# Tuning an antibody against mouse Stard4

Mouse StAR-related lipid transfer protein 4 (Stard4) carries sterols within cells. The site considered here spans a strand, a stretch of helix and nearby loops, and the binder is an antibody Fv.

Target sequence: ASISTKLQNTLIQYHSIKEDEWRVAKKVKDVTVWRKPSEEFNGYLYKAQGVMDDVVNNVIDHIRPGPWRLDWDRLMTSLDVLEHFEENCCVMRYTTAGQLLNIISPREFVDFSYTVGYEEGLLSCGVSVEWSETRPEFVRGYNHPCGWFCVPLKDSPSQSLLTGYIQTDLRGMIPQSAVDTAMASTLANFYSDLRKGLR

Starting design: VH: QVQLQESGPGLVKPSQTLSLTCTVSGYSISSGYYWGWIRQHPGKGLEWIGSIYHSGSTYYNPSLKSLVTISADTSKNQFSLKLSSVTAADTAVYYCAREVDYWDSEGYMDVWGQGTTVTVSS VL: DIQMTQSPSSVSASVGDRVTITCKASQGINSYLAWYQQKPGKAPEPLIYAASYLQSGVPSRFSGSGSGTDFTLTISSLQPEDFATYYCQQSYSTPYTFGQGTKLEIK

The two are predicted to dock like this:
Amino acid sequence: ASISTKLQNTLIQYHSIKEDEWRVAKKVKDVTVWRKPSEEFNGYLYKAQGVMDDVVNNVIDHIRPGPWRLDWDRLMTSLDVLEHFEENCCVMRYTTAGQLLNIISPREFVDFSYTVGYEEGLLSCGVSVEWSETRPEFVRGYNHPCGWFCVPLKDSPSQSLLTGYIQTDLRGMIPQSAVDTAMASTLANFYSDLRKGLR
Amino acid sequence: QVQLQESGPGLVKPSQTLSLTCTVSGYSISSGYYWGWIRQHPGKGLEWIGSIYHSGSTYYNPSLKSLVTISADTSKNQFSLKLSSVTAADTAVYYCAREVDYWDSEGYMDVWGQGTTVTVSS
Amino acid sequence: DIQMTQSPSSVSASVGDRVTITCKASQGINSYLAWYQQKPGKAPEPLIYAASYLQSGVPSRFSGSGSGTDFTLTISSLQPEDFATYYCQQSYSTPYTFGQGTKLEIK
Repeated sequence: ASISTKLQNTLIQYHSIKEDEWRVAKKVKDVTVWRKPSEEFNGYLYKAQGVMDDVVNNVIDHIRPGPWRLDWDRLMTSLDVLEHFEENCCVMRYTTAGQLLNIISPREFVDFSYTVGYEEGLLSCGVSVEWSETRPEFVRGYNHPCGWFCVPLKDSPSQSLLTGYIQTDLRGMIPQSAVDTAMASTLANFYSDLRKGLR
Repeated sequence: QVQLQESGPGLVKPSQTLSLTCTVSGYSISSGYYWGWIRQHPGKGLEWIGSIYHSGSTYYNPSLKSLVTISADTSKNQFSLKLSSVTAADTAVYYCAREVDYWDSEGYMDVWGQGTTVTVSS
Repeated sequence: DIQMTQSPSSVSASVGDRVTITCKASQGINSYLAWYQQKPGKAPEPLIYAASYLQSGVPSRFSGSGSGTDFTLTISSLQPEDFATYYCQQSYSTPYTFGQGTKLEIK
């Protein structure tokens, strides 16, 4: 209860950060990615926003831990639910593909995931948790509080507005310029890949 | 190895519709990437016209207003450009290209066709 | 739209020379900058993506650097096959835009 409440409140705080604190990092194909320095680690908190041509429940069902995520997310290579607490929360372990000619080698993450109502829509959020089991083929990364807000578009009930907040410590020995390039591009491509998967 | 080849008429009269097709070999357009059209004007350089994802999602240069339509035919492994109401200003070499769409090299054209010259003249 | 301005417009150089071409964006584009080489009568060919990463098969004498608004393409020792026109292109925002080109000529 306390981790989920703290996580939810943190994401709502991020969603209230004023526009002038953000700097645009990438703006392509009806997706805008911004960033600002993270208060959690030496890196950036990223914000992404774009319209999805689907209703909130289906968009979030494709993002949250579930059977559809690996069908569309080309970056995610595996997803295991390690502990299931309730329908809306779990601990999951997932892995990612290498990026930038494997300058960013495959990562694994162990995250607490929590999905809850937000205004007329949903918030699906997460944060990495301690997990002692490691695997030598992956570098264990860390997601600081992150999540996706999805609300219906006013006057367009078949569409929704998807806003994400991501701050990932990839760990390991990676040039910062490679991290910065990969993070904004990955967020823009997340939207492209998700749009493909919502069919 | 991926290859792109433009085809279509090289001479188009003013006010007509320019229609070009790009045939892709060595890669299925339904397997990913965006597929784009770029033109090169004499003396003005390169201009991105627009891009399509195989499912039909399109993104156009706003400077071409509503004159451009890009479409894909996955059964033929082709994508096409239509530019309506052409004028002499549309005279250019037209290229099709594969646009990288995710994390490794997002947003640049990693494979280009040979180009086809289109002249708009009465 | 983001305007990309290259300089110089043309350069005359000899085989073996070190050549530097610059590209300036009208606003910050982080590192979302590509370079292309175009030989006469041919399509552009990719050289560099993300400001500094060489496309597969591109010789190591090519290098790119920069971020924000100011970018450079460097050829460390010019070869006969390098005489061409070079274009930069930003992928920071759509519409994608290109520089006007820099023509590299044999002296």

All structures and binding outcomes here are computed, and none is measured. Each variant is compared with the baseline, the best design so far. Antibody residues are marked heavy or light, and numbering runs sequentially along each chain rather than following an antibody scheme.

## Heavy tryptophan 103 to tyrosine, aspartate 104 to phenylalanine

Heavy Trp103 rests against target Arg74, Leu75, Ala97 and Gln99, while heavy Asp104 hydrogen-bonds to the backbone of target Leu100. What do two new rings do here?

Prediction: Computed binding holds about level, and the baseline stays. Heavy Tyr103 keeps target Leu75 and gains a backbone hydrogen bond to Asn189, while heavy Phe104 reaches from target Leu100 to the helix. Gains and losses may cancel.

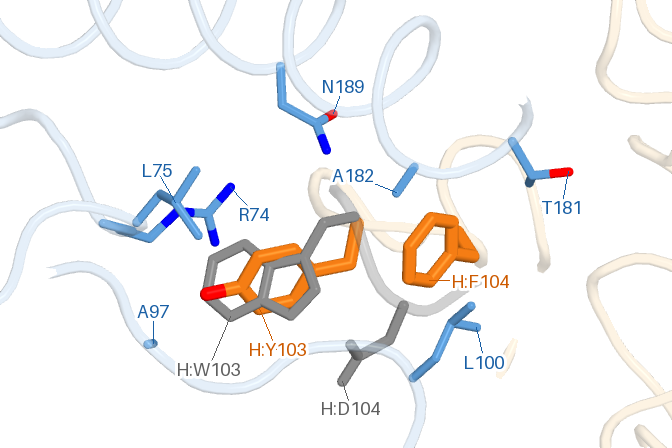
Heavy tryptophan 103 to tyrosine and aspartate 104 to phenylalanine, with old side chains gray, new ones orange and target residues, including Leu75 and Leu100, blue. Dashes in these pictures mark polar contacts in a single prediction; the text counts only contacts that most of the models share.

## Heavy aspartate 101 to glutamate, tryptophan 103 to tyrosine

Heavy Asp101 forms a salt bridge with target Arg74, which heavy Trp103 also touches. How does a longer acid fare alongside a smaller ring?

Prediction: The variant ranks lower. Heavy Glu101 adds a salt bridge to target Lys196, but heavy Tyr103 lacks the contact with target Leu75, and heavy Asp104 loses its hydrogen bond. Those losses may outweigh the new charge pair.

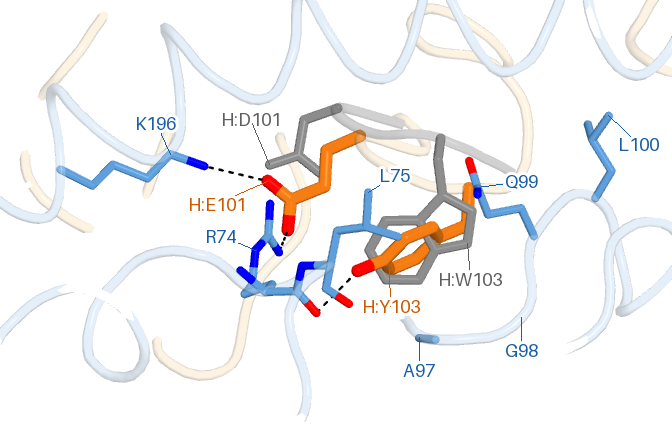
Heavy aspartate 101 to glutamate and tryptophan 103 to tyrosine, near target Arg74, Leu75 and Lys196.

## Heavy serine 57 to asparagine; light tyrosine 92 to tryptophan

Heavy Ser57 has no lasting contact, while light Tyr92 follows the target strand from Val24 to Lys27. What happens when both grow?

Prediction: Computed binding goes up sharply, and both mutations enter the baseline. Light Trp92 hydrogen-bonds to the backbone of target Ala25 and lies against Lys26, Thr181 and Ala184. Heavy Asn57 only grazes target Arg195 and Lys196. The larger ring plausibly helps by spanning strand and helix, though the mutations are not tested separately.

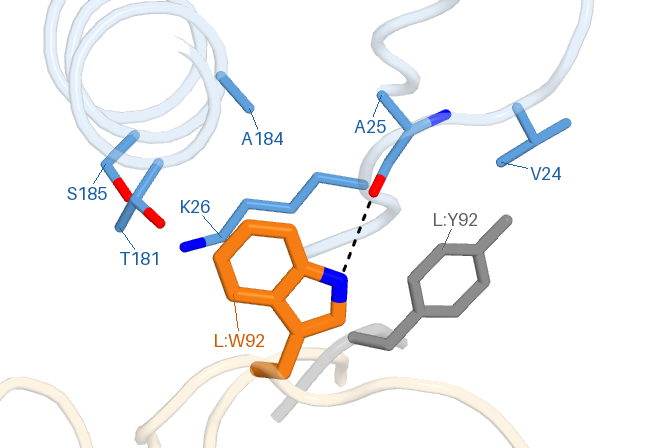
Light tyrosine 92 to tryptophan, near target Ala25, Lys26, Thr181 and Ala184.

## Heavy asparagine 57 to serine, tryptophan 103 to phenylalanine; light tryptophan 92 to tyrosine

Heavy Trp103 now leans on target Gln99. What if it shrinks while the previous two mutations are undone?

Prediction: Computed binding goes down. Heavy Phe103 meets target Leu75, Gln99 and Asn189, but light Tyr92 no longer reaches the helix, which may account for part of the drop.

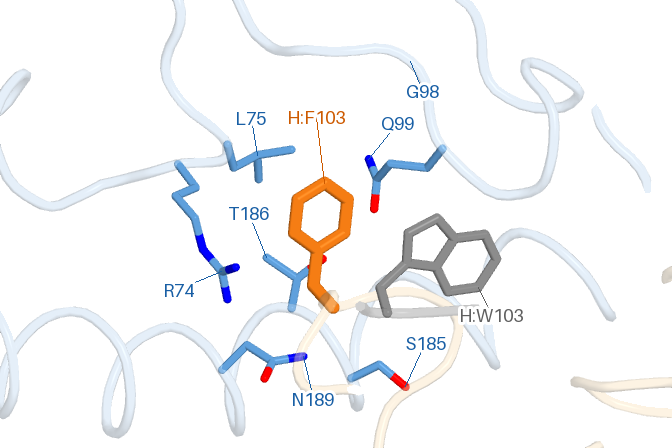
Heavy tryptophan 103 to phenylalanine, near target Leu75, Gln99 and Asn189.

## Heavy tyrosine 59 to glutamate, glutamate 99 to tryptophan; light tyrosine 32 to glutamate, serine 93 to tyrosine

Heavy Tyr59 touches target Lys29 and Asp30, and heavy Glu99 pairs with that lysine. Light Tyr32 contacts target Thr181 and Ser185, and light Ser93 bonds to the backbone of target Lys27. What comes of redistributing rings and charges?

Prediction: This variant ranks far lower. Its placement on the target is too uncertain to read contacts from. Removing the acid that pairs with target Lys29 is one possible cause among several.

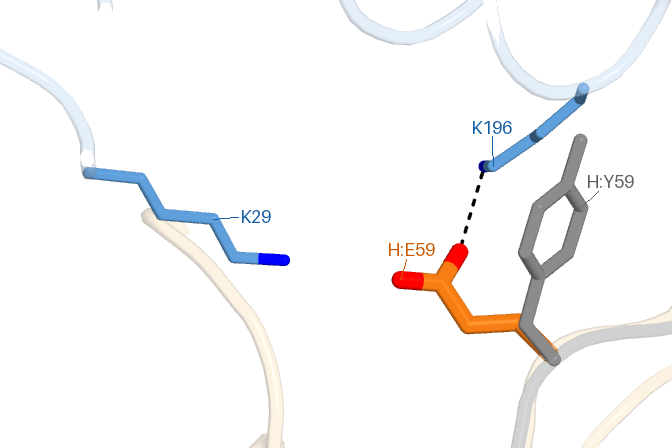
Heavy tyrosine 59 to glutamate, with target Lys29 and Lys196 and the old binder overlaid on the new pose.

## Heavy asparagine 57 to serine, tyrosine 102 to serine, tryptophan 103 to tyrosine; light tryptophan 92 to tyrosine

Heavy Tyr102 has no stable partner, and heavy Trp103 touches target Gln99. How do smaller side chains fare there, with heavy 57 and light 92 again reverted?

Prediction: The variant ranks higher and becomes the baseline. Heavy Ser102 and Tyr103 both make backbone hydrogen bonds to target Asn189. The tyrosine also nestles among target Arg74, Leu75, Ala97 and Gln99 and bonds to the Gly98 backbone. A better-seated heavy loop may outweigh the helix contacts lost at light 92.

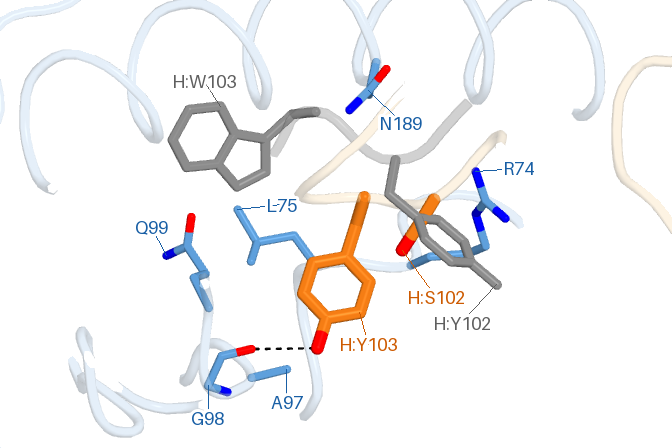
Heavy tyrosine 102 to serine and tryptophan 103 to tyrosine near target Arg74, Gly98 and Asn189, with the old binder overlaid on the new pose.

## Heavy serine 102 to tyrosine, glutamate 106 to phenylalanine

Heavy Ser102 bonds to target Asn189. Heavy Glu106 forms a salt bridge with target Lys26 and hydrogen bonds with Ser185 and Asn189. How do aromatics compare?

Prediction: Computed binding goes down steeply. Heavy Tyr102 touches target Arg74 but loses the Asn189 bond. Heavy Phe106 lies against target Lys26, Val28, Lys29 and the helix, yet cannot pair with a charge. Packing probably substitutes poorly for this polar network.

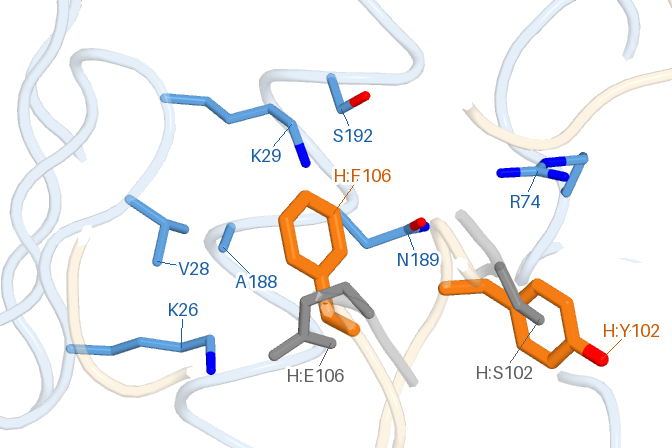
Heavy serine 102 to tyrosine and glutamate 106 to phenylalanine, near target Lys26, Arg74 and Asn189.

## Heavy serine 102 to tyrosine, aspartate 104 to tyrosine

Heavy Asp104 touches target Gln99 and bonds to the Leu100 backbone. What if it and heavy Ser102 both become tyrosine?

Prediction: The pair ranks far lower. Heavy Tyr104 rests on target Leu100 and heavy Tyr102 on target Arg74. Both positions lose their hydrogen bonds, a likely cost.

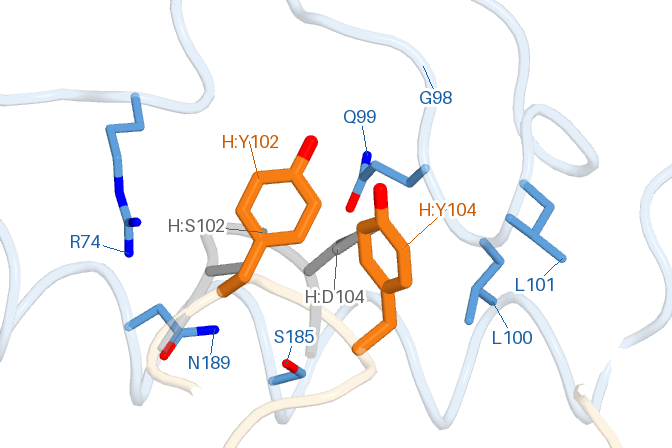
Heavy serine 102 to tyrosine and aspartate 104 to tyrosine, near target Arg74, Leu100 and Asn189.

## Heavy serine 102 to tyrosine, serine 105 to leucine

Heavy Ser105 just brushes target Asn189, the partner of heavy Ser102. What does bulk at both positions do?

Prediction: Computed binding goes down a long way, although heavy Leu105 reaches target Leu100. Heavy Tyr102 holds no lasting contact. All three variants restoring this tyrosine fall sharply, which makes it a suspect, but none changes it alone.

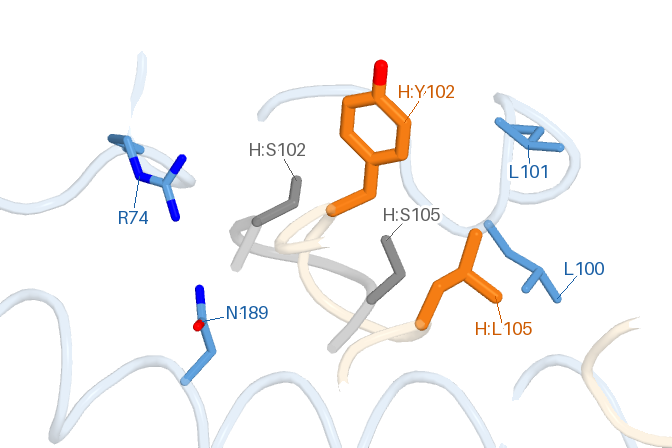
Heavy serine 102 to tyrosine and serine 105 to leucine, near target Arg74, Leu100 and Asn189.

## Heavy serine 57 to asparagine; light asparagine 30 to tryptophan, tyrosine 92 to tryptophan

Light Asn30 bonds to the backbone of target Ala25, light Tyr92 follows the same strand, and heavy Ser57 is unengaged. What follows from enlarging all three?

Prediction: The variant ranks slightly higher, and all three mutations carry forward. Light Trp30 meets target Ser177 and Thr181, light Trp92 again spans strand and helix, and heavy Asn57 touches target Arg195. Losses elsewhere, including the heavy Ser102 hydrogen bond, may limit the gain.

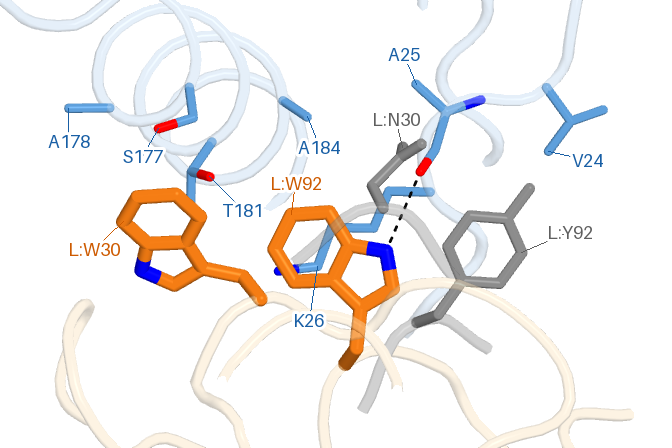
Light asparagine 30 to tryptophan and tyrosine 92 to tryptophan, near target Ala25, Ser177 and Thr181.

## Heavy serine 102 to glutamate

Heavy Ser102 now only skims target Arg74. Does a negative charge there matter?

Prediction: Computed binding is essentially unchanged, so serine stays. Heavy Glu102 also skims the arginine without forming a salt bridge, which may be why.

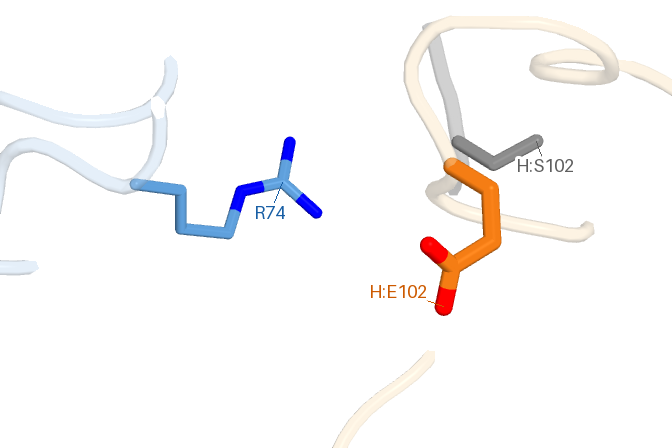
Heavy serine 102 to glutamate, beside target Arg74.

## Heavy serine 105 to isoleucine; light tryptophan 30 to tyrosine, tyrosine 53 to threonine

Heavy Ser105 has no regular partner, light Trp30 covers target Ser177 and Thr181, and light Tyr53 touches target Leu101. How does this combination compare?

Prediction: It ranks about the same and is not kept. Light Tyr30 lies against target Asp180 and Thr181, suggesting either ring can serve. Heavy Ile105 and light Thr53 make no lasting contact.

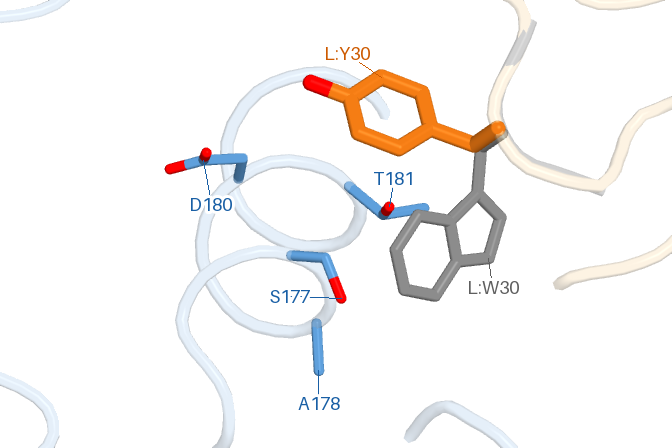
Light tryptophan 30 to tyrosine, near target Ser177, Asp180 and Thr181.

## Light tyrosine 53 to threonine

Light Tyr53 sits against target Leu101. What does this mutation do alone?

Prediction: Computed binding holds steady, and the baseline stays. The contact disappears, so it probably contributes little.

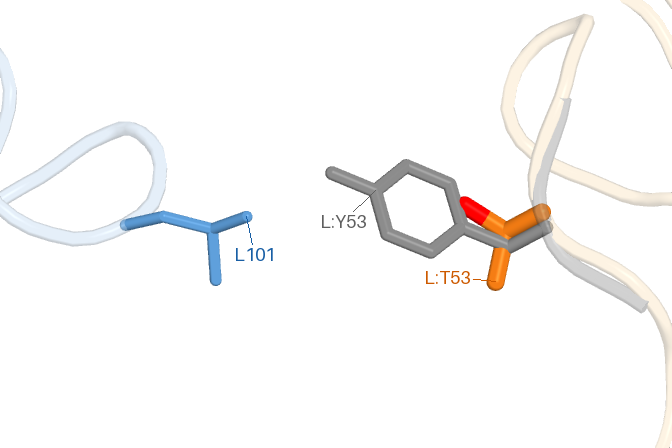
Light tyrosine 53 to threonine, beside target Leu101.

## Light glycine 28 to glutamate, tyrosine 53 to threonine

Light Gly28 has no consistent contact. What if it becomes an acid while light Tyr53, next to target Leu101, again becomes threonine?

Prediction: Computed binding goes up slightly, and both mutations are kept. Threonine alone is neutral, which points to light Glu28. Neither new residue steadily touches the target, so contacts do not explain the gain.

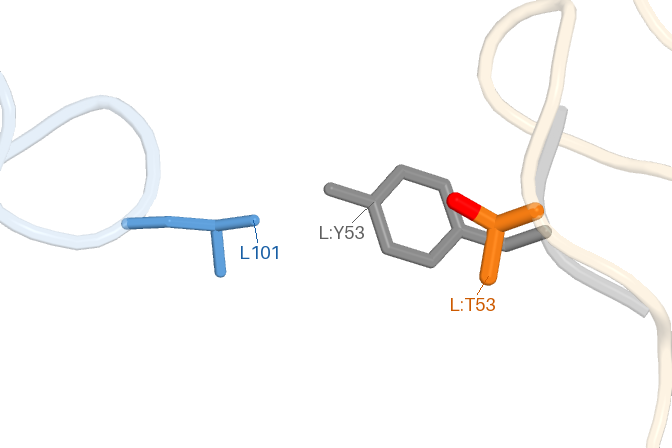
Light tyrosine 53 to threonine in this variant, with target Leu101.

## What Stard4 wants from a binder

That last variant is the best overall, ranking far higher than the start, with a confidently predicted interface.

Final design: VH: QVQLQESGPGLVKPSQTLSLTCTVSGYSISSGYYWGWIRQHPGKGLEWIGSIYHSGNTYYNPSLKSLVTISADTSKNQFSLKLSSVTAADTAVYYCAREVDSYDSEGYMDVWGQGTTVTVSS VL: DIQMTQSPSSVSASVGDRVTITCKASQEIWSYLAWYQQKPGKAPEPLIYAASTLQSGVPSRFSGSGSGTDFTLTISSLQPEDFATYYCQQSWSTPYTFGQGTKLEIK

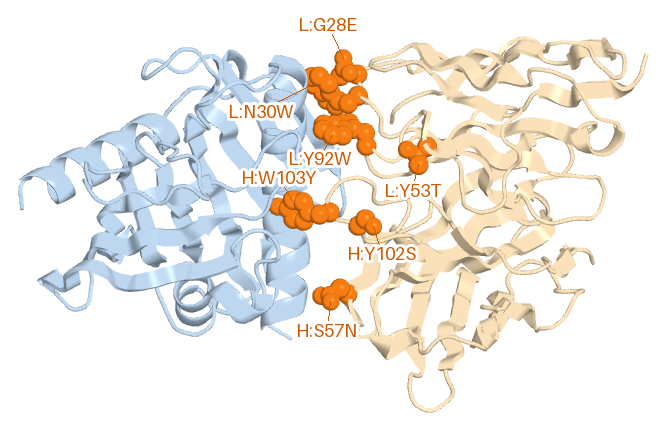
The whole final complex, with the target pale blue, the binder pale orange and side chains that differ from the start as orange spheres.

The predictions favor acids facing the target's positive charges: heavy Glu99 at target Lys29, heavy Asp101 at target Arg74 and Lys196, and heavy Glu106 at target Lys26. Heavy Asp104 adds a hydrogen bond to the target's Leu100 backbone, and light Ser93 and Thr94 hold its backbone at Lys27.

They also favor well-placed aromatics, though these arrive alongside other mutations: light Trp92 between strand and helix, a ring at light 30 against target Thr181, and heavy Tyr103 beside target Arg74 and Leu75. Heavy 102 accepts serine or glutamate, and light 53 needs no ring.

The combinations to avoid, by these predictions, put aromatics in place of heavy Glu99 or Glu106, or pair tyrosine at heavy 102 with more bulk in the same loop.